# Shaping a minibinder against a monooxygenase family protein

The target was an antibiotic biosynthesis monooxygenase family protein from Xanthomonadaceae, possibly a single domain of it.

Target sequence: MDVHRLIAVTPVDSTRTPVRLPSQGISRMIDGLGFCVIYRARVHPDKEAKYIAAWSTLTSLIRSQRGGLGSRLHKGADGIWYAYAQWESAQARSDAFALPSVHPSAHADMMECIIEFLPEIPLDPIEDQLVPVSALRANASSR

Starting binder sequence: EEPYLSDAERRDKADRVVRYILAMNGEPGRDSREYRELKARVLRATPRARSATEIFVTAERLFAEYRAQ

Co-folded model of the target and the binder:
């Protein structure tokens, strides 16, 4: 069976709005708290350093070239690796993933490290009161 | 000049790449017909691949071509 037919049989939504206002310059207002995704993967224990390096290269380039708003990588106590990622919107993320990889060899390296890619968890942020750990050091002098 | 990947390496790399591409596009099924068909396409298109990067680039192109329909 042709992959083209499989893909064509499962169109979910054709409401993509290709028309964007030209106001997408360097100063862009973000209504609300944007869009977040938790990516989840099991990683080969022997390849964790390579995974971190490839992930870091990709995340930096996604931020500089694809509109990503940053990400944090975590190794969970359950052994699953979690990457919390921020985007301006679900559409911004979809548009970014429609483009070719920012770094095909780093992408391939990252995938070589993954045993299993688990379903992503999309999140609608409601409140944000995060403080970076480095800010704790800045405040320690007042104790 | 890099040697060609073994058949076992090529199959393993194609599997990982296809699972990733489908998961990032909302179709993360492990046993889906879409997964099996895209993987078969990628394998047929990369009989002489020399790297995981080559397989990834090919898989991206094949997926984009079919999604564009």
């Amino acid at each position: 069976m042709d992959v083209h037919r499989l893909i064509a049989v499962t169109p979910v939504d054709s409401t993509r709005t290709p028309v964007r206002l030209p106001s997408q310059g360097i100063s862009r207002m973000i209504d609300g708290l944007g869009f977040c995704v938790i990516y989840r993967a099991r990683v080969h224990p022997d390849k964790e350093a390579k995974y971190i390096a490839a992930w870091s290269t990709l995340t930096s380039l996604i931020r500089s070239q694809r509109g990503g708003l940053g990400s944090r990588l975590h190794k969970g106590a359950d052994g699953i690796w979690y990457a919390y990622a921020q985007w301006e919107s679900a559409q911004a993320r979809s548009d970014a993933f429609a483009l070719p990889s920012v770094h095909p060899s780093a992408h391939a390296d990252m995938m070589e490290c993954i045993i299993e890619f688990l379903p992503e968890i999309p999140l609608d942020p409601i409140e944000d009161q995060l403080v970076p750990v480095s800010a704790l050091r800045a405040n320690a002098s007042s104790r | 000049e890099e040697p060609y990947l073994s058949d076992a390496e090529r199959r393993d790399k194609a599997d990982r790449v296809v699972r990733y591409i489908l998961a990032m596009n909302g179709e993360p099924g492990r046993d889906s017909r879409e997964y099996r068909e895209l993987k078969a396409r990628v394998l047929r298109a990369t009989p002489r691949a020399r790297s995981a990067t080559e397989i990834f680039v090919t898989a991206e192109r094949l997926f984009a071509e079919y999604r564009a329909q």

All structures and binding outcomes described here were computed predictions, not laboratory measurements.

## Helices 1 and 2 of the binder

Step 1 made two changes in helix 1 of the starting design, the first reference: K13Y and Y20T. K13 had formed a salt bridge with target E112, while Y20 had hydrogen-bonded to target H107 and rested against M110, M111 and F117. The pair was predicted to be severely damaging, leaving no reliable bound structure. Losing a charge pair or a large ring could each have been responsible.

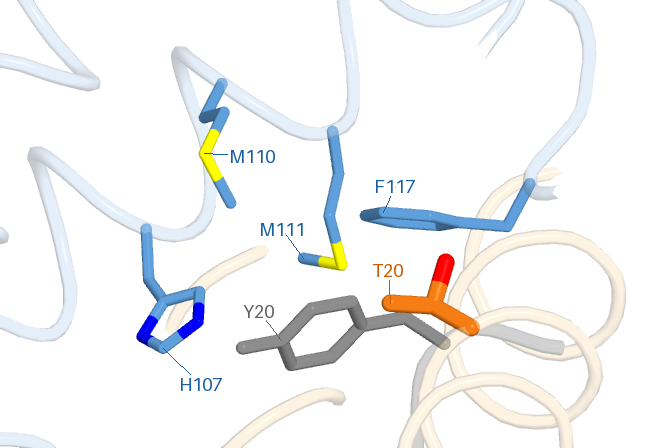
Y20T beside target H107, M110, M111 and F117, with the old side chain gray, the new one orange and target residues blue. In every panel, a dashed line is a polar contact in that particular model; some don't hold up in repeat predictions, and the text doesn't count them.

Step 2 combined Y20E, at the same aromatic contact, with E37R in helix 2, where the glutamate had no lasting contact with the target. The variant scored far below the reference and could not be placed with confidence. A carboxylate probably suited the target's methionines and phenylalanine poorly, although E37R may have contributed.

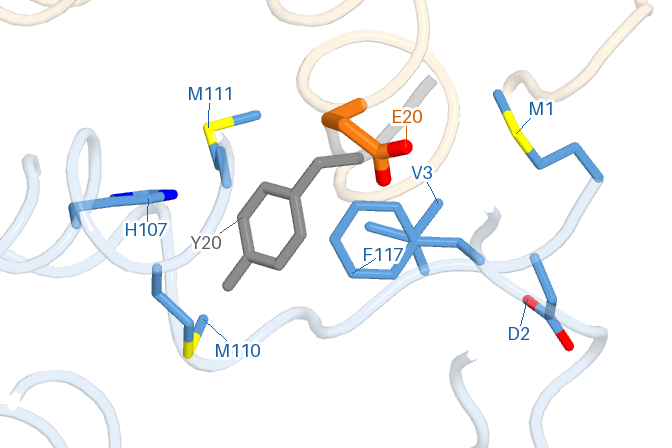
Y20E with target H107, M110, M111 and F117.

Step 3 tried E34A, at another helix 2 position that did not engage the target. It was predicted to be tolerated, scoring about level with the reference, and was not kept. The binder moved, but the alanine found no partner either, suggesting that this side chain mattered little.

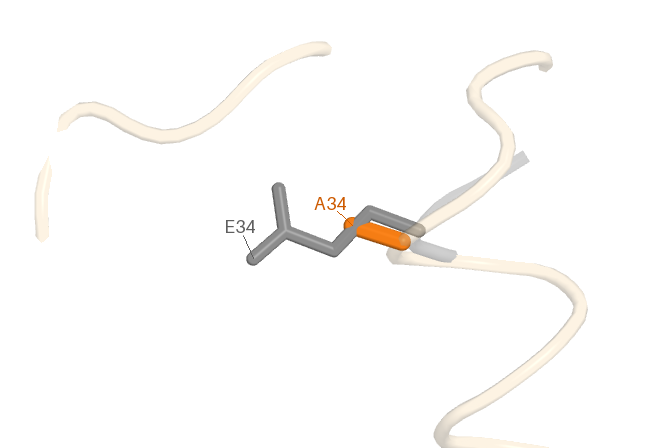
E34A, with the old binder laid onto the new pose and no target residue close enough to draw.

Step 4 paired R16D with R33K. R16 had hydrogen-bonded to the backbone of target I114, and R33 had leaned on target M1. The calculation strongly disfavored the pair and found no convincing arrangement of the complex. Aspartate is short and cannot donate arginine's hydrogen bond, making it the likelier cause than the conservative lysine.

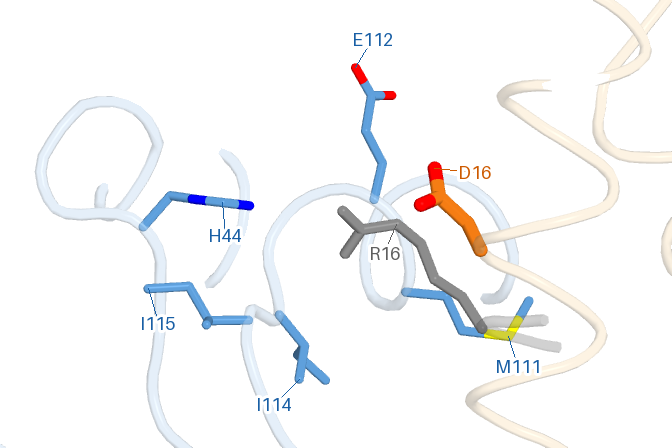
R16D near target M111, E112 and I114.

## Around target M111 and F117

Step 5 introduced R16L and A52L, replacing the arginine bonded to the target I114 backbone and a helix 3 alanine that touched target E112. The pair was predicted to be advantageous and became the reference. The binder resettled, with L16 against target M111 and F117, and L52 against A108 and E112. Added nonpolar contact apparently outweighed the lost hydrogen bond, though this step could not divide the credit.

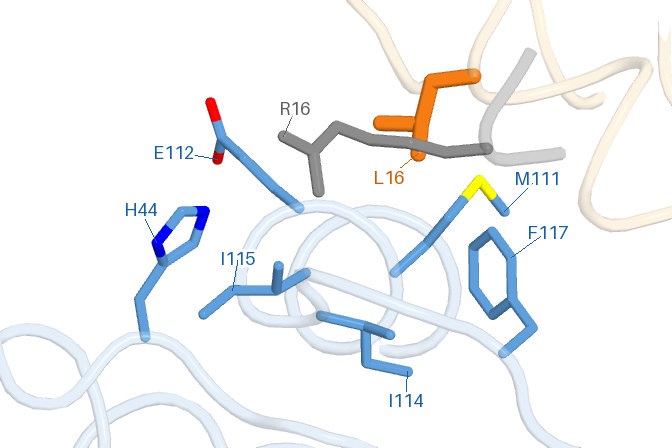
R16L near target M111, I114 and F117.

Step 6 made L52Y, T53I and F56Y in helix 3. L52 had covered target A108 and E112, T53 had met P104 and S105, and F56 had lain against S101, P104, H107 and M111. The variant scored far below the reference, with no trustworthy binding mode. All three replacements were larger, so crowding against the target helix was a plausible cause.

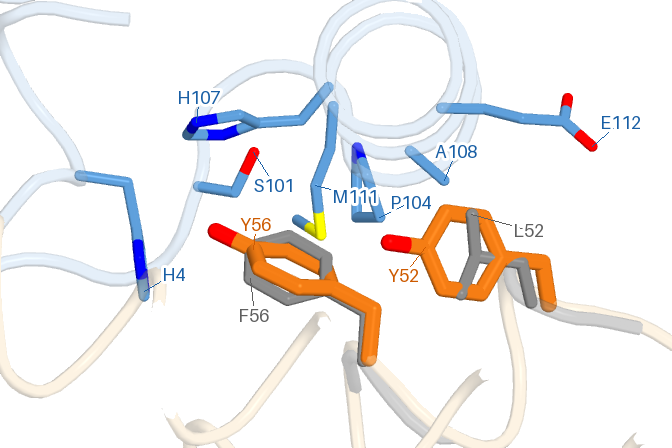
F56Y and L52Y laid onto the earlier design's pose, near target P104, H107, A108, M111 and E112.

Step 7 joined V17L to E60N. V17 had touched target M111, and E60 had contacted target S101 and hydrogen-bonded to its backbone. These changes were predicted to be highly damaging, and the binder's position became uncertain. Extra bulk at 17 or the missing charge at 60 might have explained it.

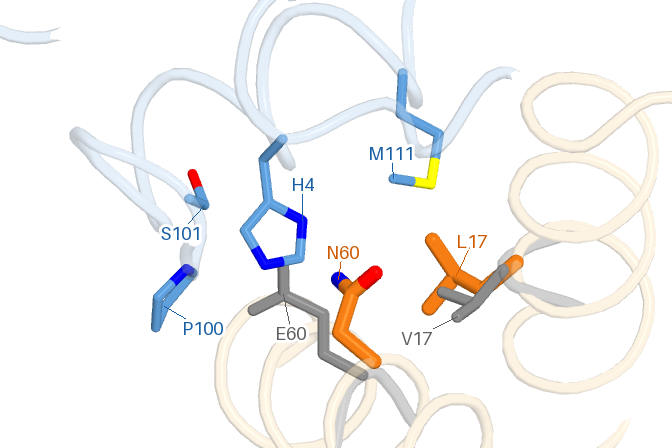
E60N and V17L laid onto the earlier design's pose, near target P100, S101 and M111.

Step 8 tested A23F in helix 1, where the alanine had only grazed target F117. The calculation favored the change, and it entered the reference. As the binder adjusted its position, F23 made full contact with F117. The ring probably filled space that a methyl group had left open beside the target's aromatic side chain.

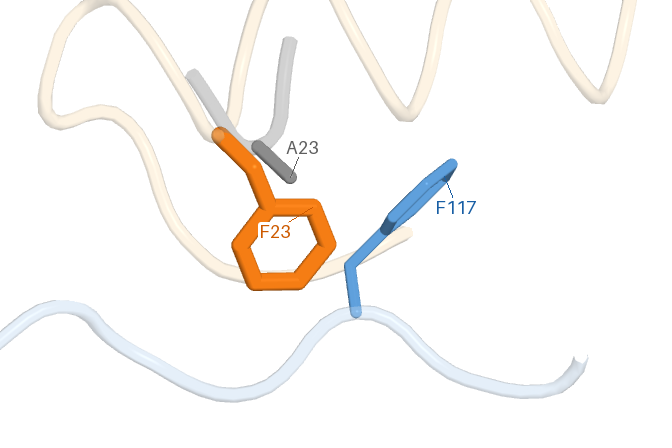
A23F beside target F117.

Step 9 made L16R and I55L. L16 had rested on target M111 and F117, whereas I55 in helix 3 had no persistent partner. The variant scored below the reference. R16 touched M111 and hydrogen-bonded to the backbones of target M111 and I114, but lost F117, while L55 stayed out of the interface. The exchange at 16 therefore seemed the likelier cause.

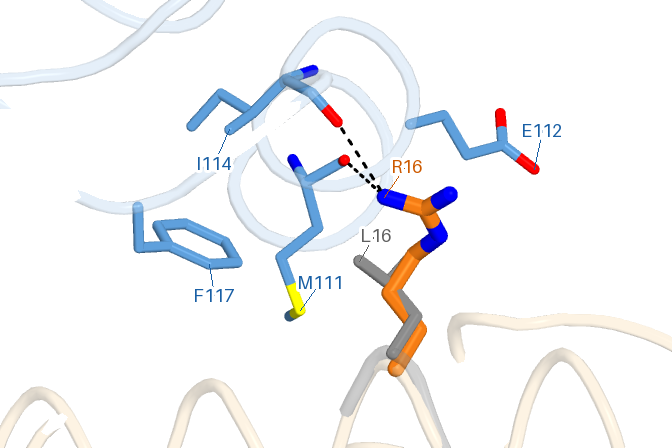
L16R with target M111, I114 and F117.

Step 10 made L16R alone, replacing the same leucine on target M111 and F117. The calculation disfavored it. The arginine again bonded to the M111 and I114 backbones, and the binder moved so that its M24 met target R5. This isolated the preference for leucine, probably because covering nonpolar surface was worth more than polar bonds that had to compete with water.

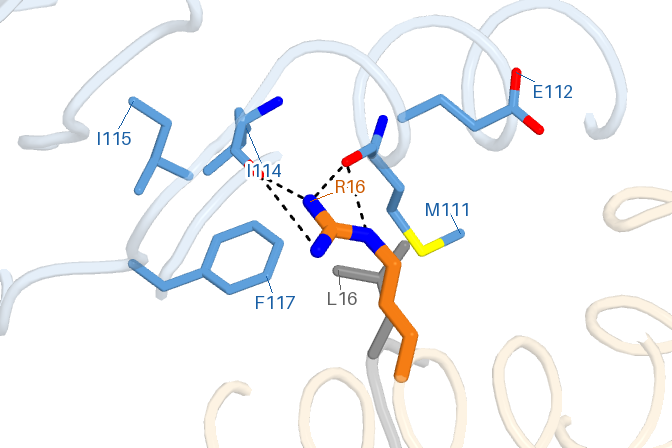
L16R alone, near target M111, E112, I114 and F117.

## The binder's loop and flanking helices

Step 11 combined M24L with S32T. M24, late in helix 1, had only brushed target F97, and S32 in the loop had no regular contact. The variant scored above the reference and replaced it. L24 merely skimmed target F97 and H107, and T32 stayed clear, so their own contacts did not explain the gain. Repositioning may have: binder Y20 reached target I114, and binder P28 met target F117 and L118, although the salt bridge from binder K13 to target E112 disappeared.

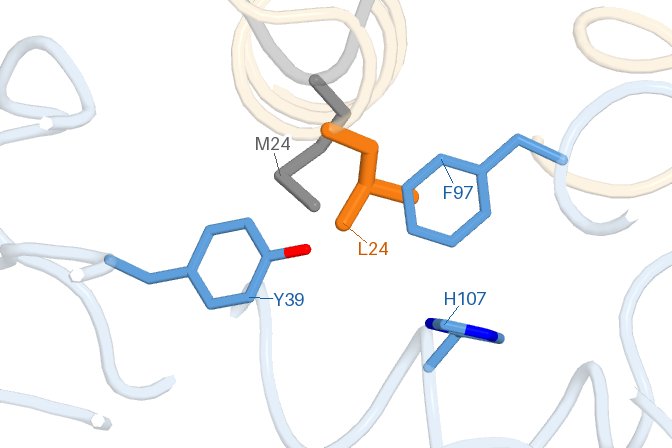
M24L near target Y39, F97 and H107.

Step 12 brought together L16Y, T53I and F56Y. L16 had contacted target M111, E112 and F117; T53 had touched P104 and S105; and F56 had spanned S101, P104, H107 and M111. The combination was predicted to be severely damaging, and no dependable complex emerged. Sharing T53I and F56Y with step 6 cast suspicion on that pair, without separating them or clearing L16Y.

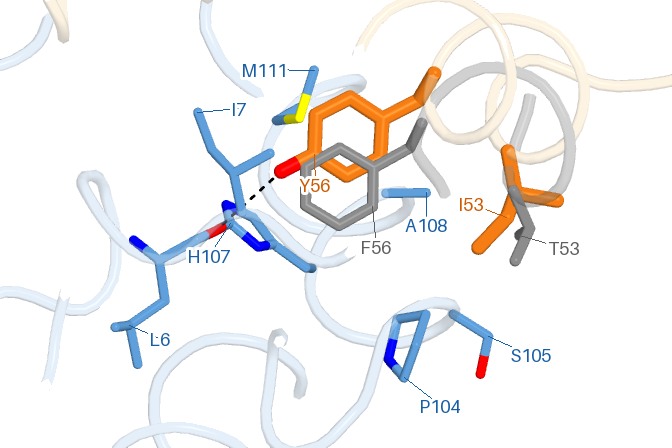
F56Y and T53I near target P104, S105, H107 and M111.

Step 13 made V17S, E60D and A64R. V17 had sat against target M111, E60 had touched target P100 and S101 and bonded to the S101 backbone, and A64 in helix 3 had lacked a partner. The calculation favored the set, which became the reference. S17 scarcely reached M111, D60 kept the backbone bond, and R64 lay along target A98, L99 and P100. Binder G26 also gained a backbone-to-backbone hydrogen bond with target E120. The interface had widened, a likely source of the gain, but no single change could be credited.

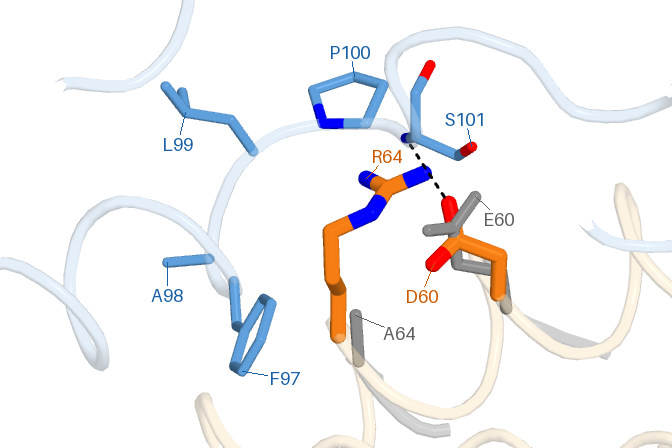
E60D and A64R beside target A98, L99, P100 and S101.

Step 14 tried F23I, P28F and V57Y. By then F23 lay against target Y39, R40, A41 and F117, P28 against F117, L118 and P119, and V57 against P104. The variant scored far below the reference, and its placement was unreliable. Isoleucine may have underfilled the space at 23, or the new rings may have crowded sites that held compact residues.

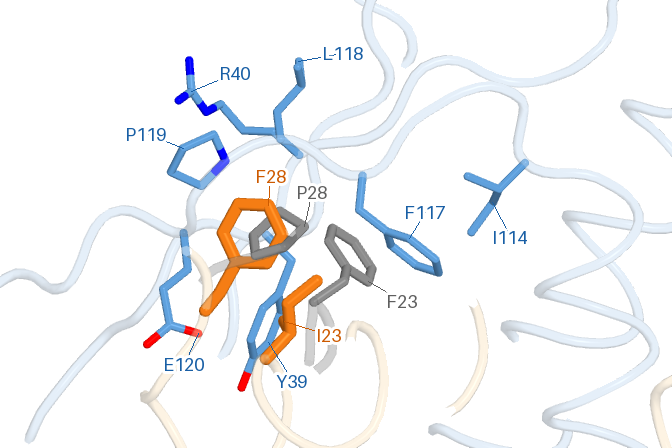
F23I and P28F near target Y39, R40, F117, L118 and P119.

Step 15 made R64Y, replacing the arginine that ran along target A98, L99 and P100. This was predicted to be damaging. Y64 kept A98 and L99 but missed P100, and as the binder shifted, its F23 lost target A41 and its G26 lost the bond to target E120. A flexible side chain seemed to follow this target loop better than a rigid ring.

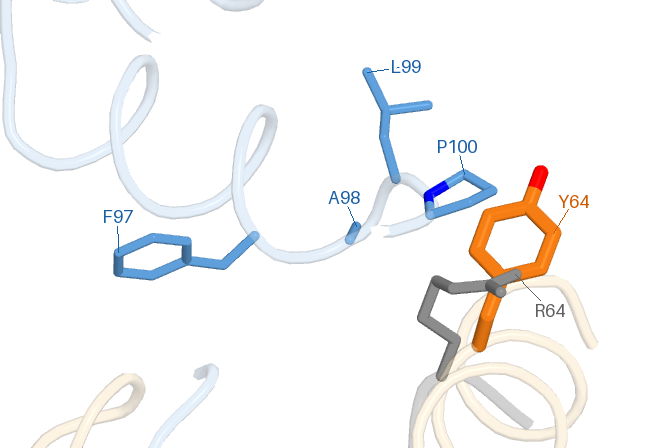
R64Y beside target A98, L99 and P100.

Step 16 paired F23Y with P28R. F23 had contacted target Y39, R40, A41 and F117, and P28 had covered F117, L118 and P119. The calculation disfavored the pair. Y23 gained a hydrogen bond to the R40 backbone but lost A41, while R28 only brushed P119. Binder Y20 lost target I114, and the G26 bond to target E120 vanished. One new hydrogen bond apparently could not make up for these losses.

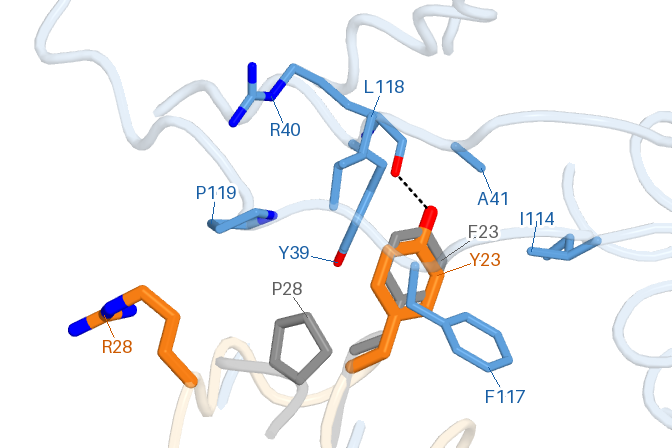
F23Y and P28R near target Y39, R40, A41, F117 and P119.

## Target H107 and the stretch from F117 to E120

Step 17 made Y20W and D60Q. Y20 had hydrogen-bonded to target H107 and touched M110, M111, I114 and F117; D60 had bonded to the target S101 backbone. The variant scored far below the reference. W20 kept the same neighbors without the H107 bond, while Q60 bonded to the backbones of L99 and S101. Binder L24 gained target F97, but binder F23, G26 and R64 lost their links to target A41, E120 and L99, respectively. The larger side chains may have disturbed the overall fit.

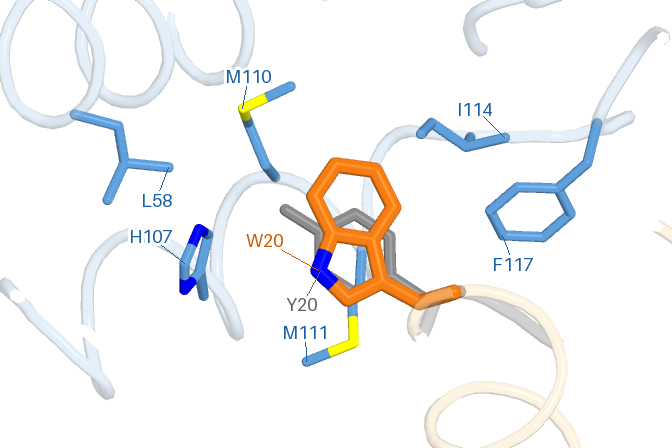
Y20W among target H107, M110, M111, I114 and F117.

Step 18 tested G26K in the loop, where the glycine's backbone had bonded to that of target E120. The change was predicted to be highly damaging. K26 formed a salt bridge with E120 instead, and the binder moved. Its Y20 lost the target H107 bond and the M110 contact, and its F23 traded target R40 for P119. Glycine probably allowed a close approach or backbone shape that lysine could not.

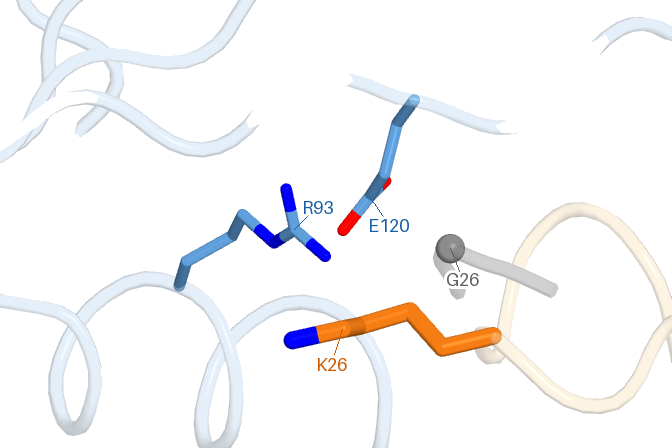
G26K near target R93 and E120.

Step 19 combined Y20N with P28F, replacing the tyrosine bonded to target H107 and the proline on target F117, L118 and P119. The calculation strongly disfavored the pair. N20 kept the H107 bond and touched target M111 and F117, but lost M110 and I114; F28 lost P119. In the altered pose, binder L24 gained target F97, while binder F23 left target R40 and A41, and the G26 backbone bond broke. Keeping the H107 bond was not enough, perhaps because the tyrosine ring or the proline's shape was also needed.

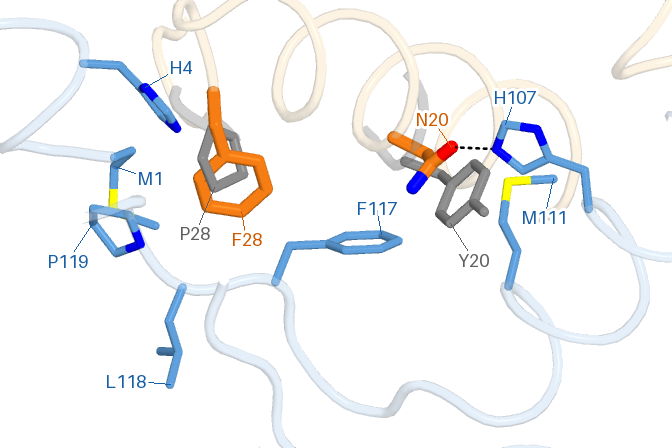
Y20N and P28F near target H107, M111, F117, L118 and P119.

## What this target wants from a binder

The best design came from step 13 and carried R16L, V17S, A23F, M24L, S32T, A52L, E60D and A64R. It scored far above the start, and its interface was predicted with confidence.

Final binder sequence: EEPYLSDAERRDKADLSVRYILFLNGEPGRDTREYRELKARVLRATPRARSLTEIFVTADRLFREYRAQ

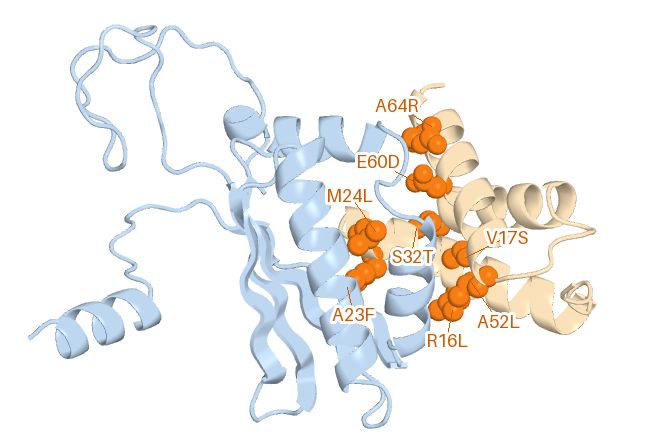
The final complex, with the target pale blue, the binder pale orange and side chains that differ from the start as orange spheres.

The predictions favored nonpolar cover for target M111 and F117. In the binder's helix 1, leucine was preferred to arginine at 16 and phenylalanine to alanine at 23, each in an isolated comparison, and R19 also touched F117. Binder Y20 supplied both a broad ring and a hydrogen bond to target H107. Every variant replacing it scored far lower, though each carried a second change.

In the binder's loop, the calculation favored glycine at 26, with its backbone bond to target E120. Proline at 28, against target F117 to P119, appeared preferable to bulkier residues, but was never tested alone.

In helix 3, the favored design set L52, T53, F56 and V57 against the target helix from P104 to E112. Binder D60 met the target S101 backbone, and the long, flexible R64 followed target A98 to P100, where it outscored tyrosine.

The predictions argued against trading nonpolar contact or backbone fit for an extra hydrogen bond or salt bridge. More tentatively, since these changes came in combinations, they argued against enlarging the residues at 53, 56 and 57 or removing the negative charge at 60.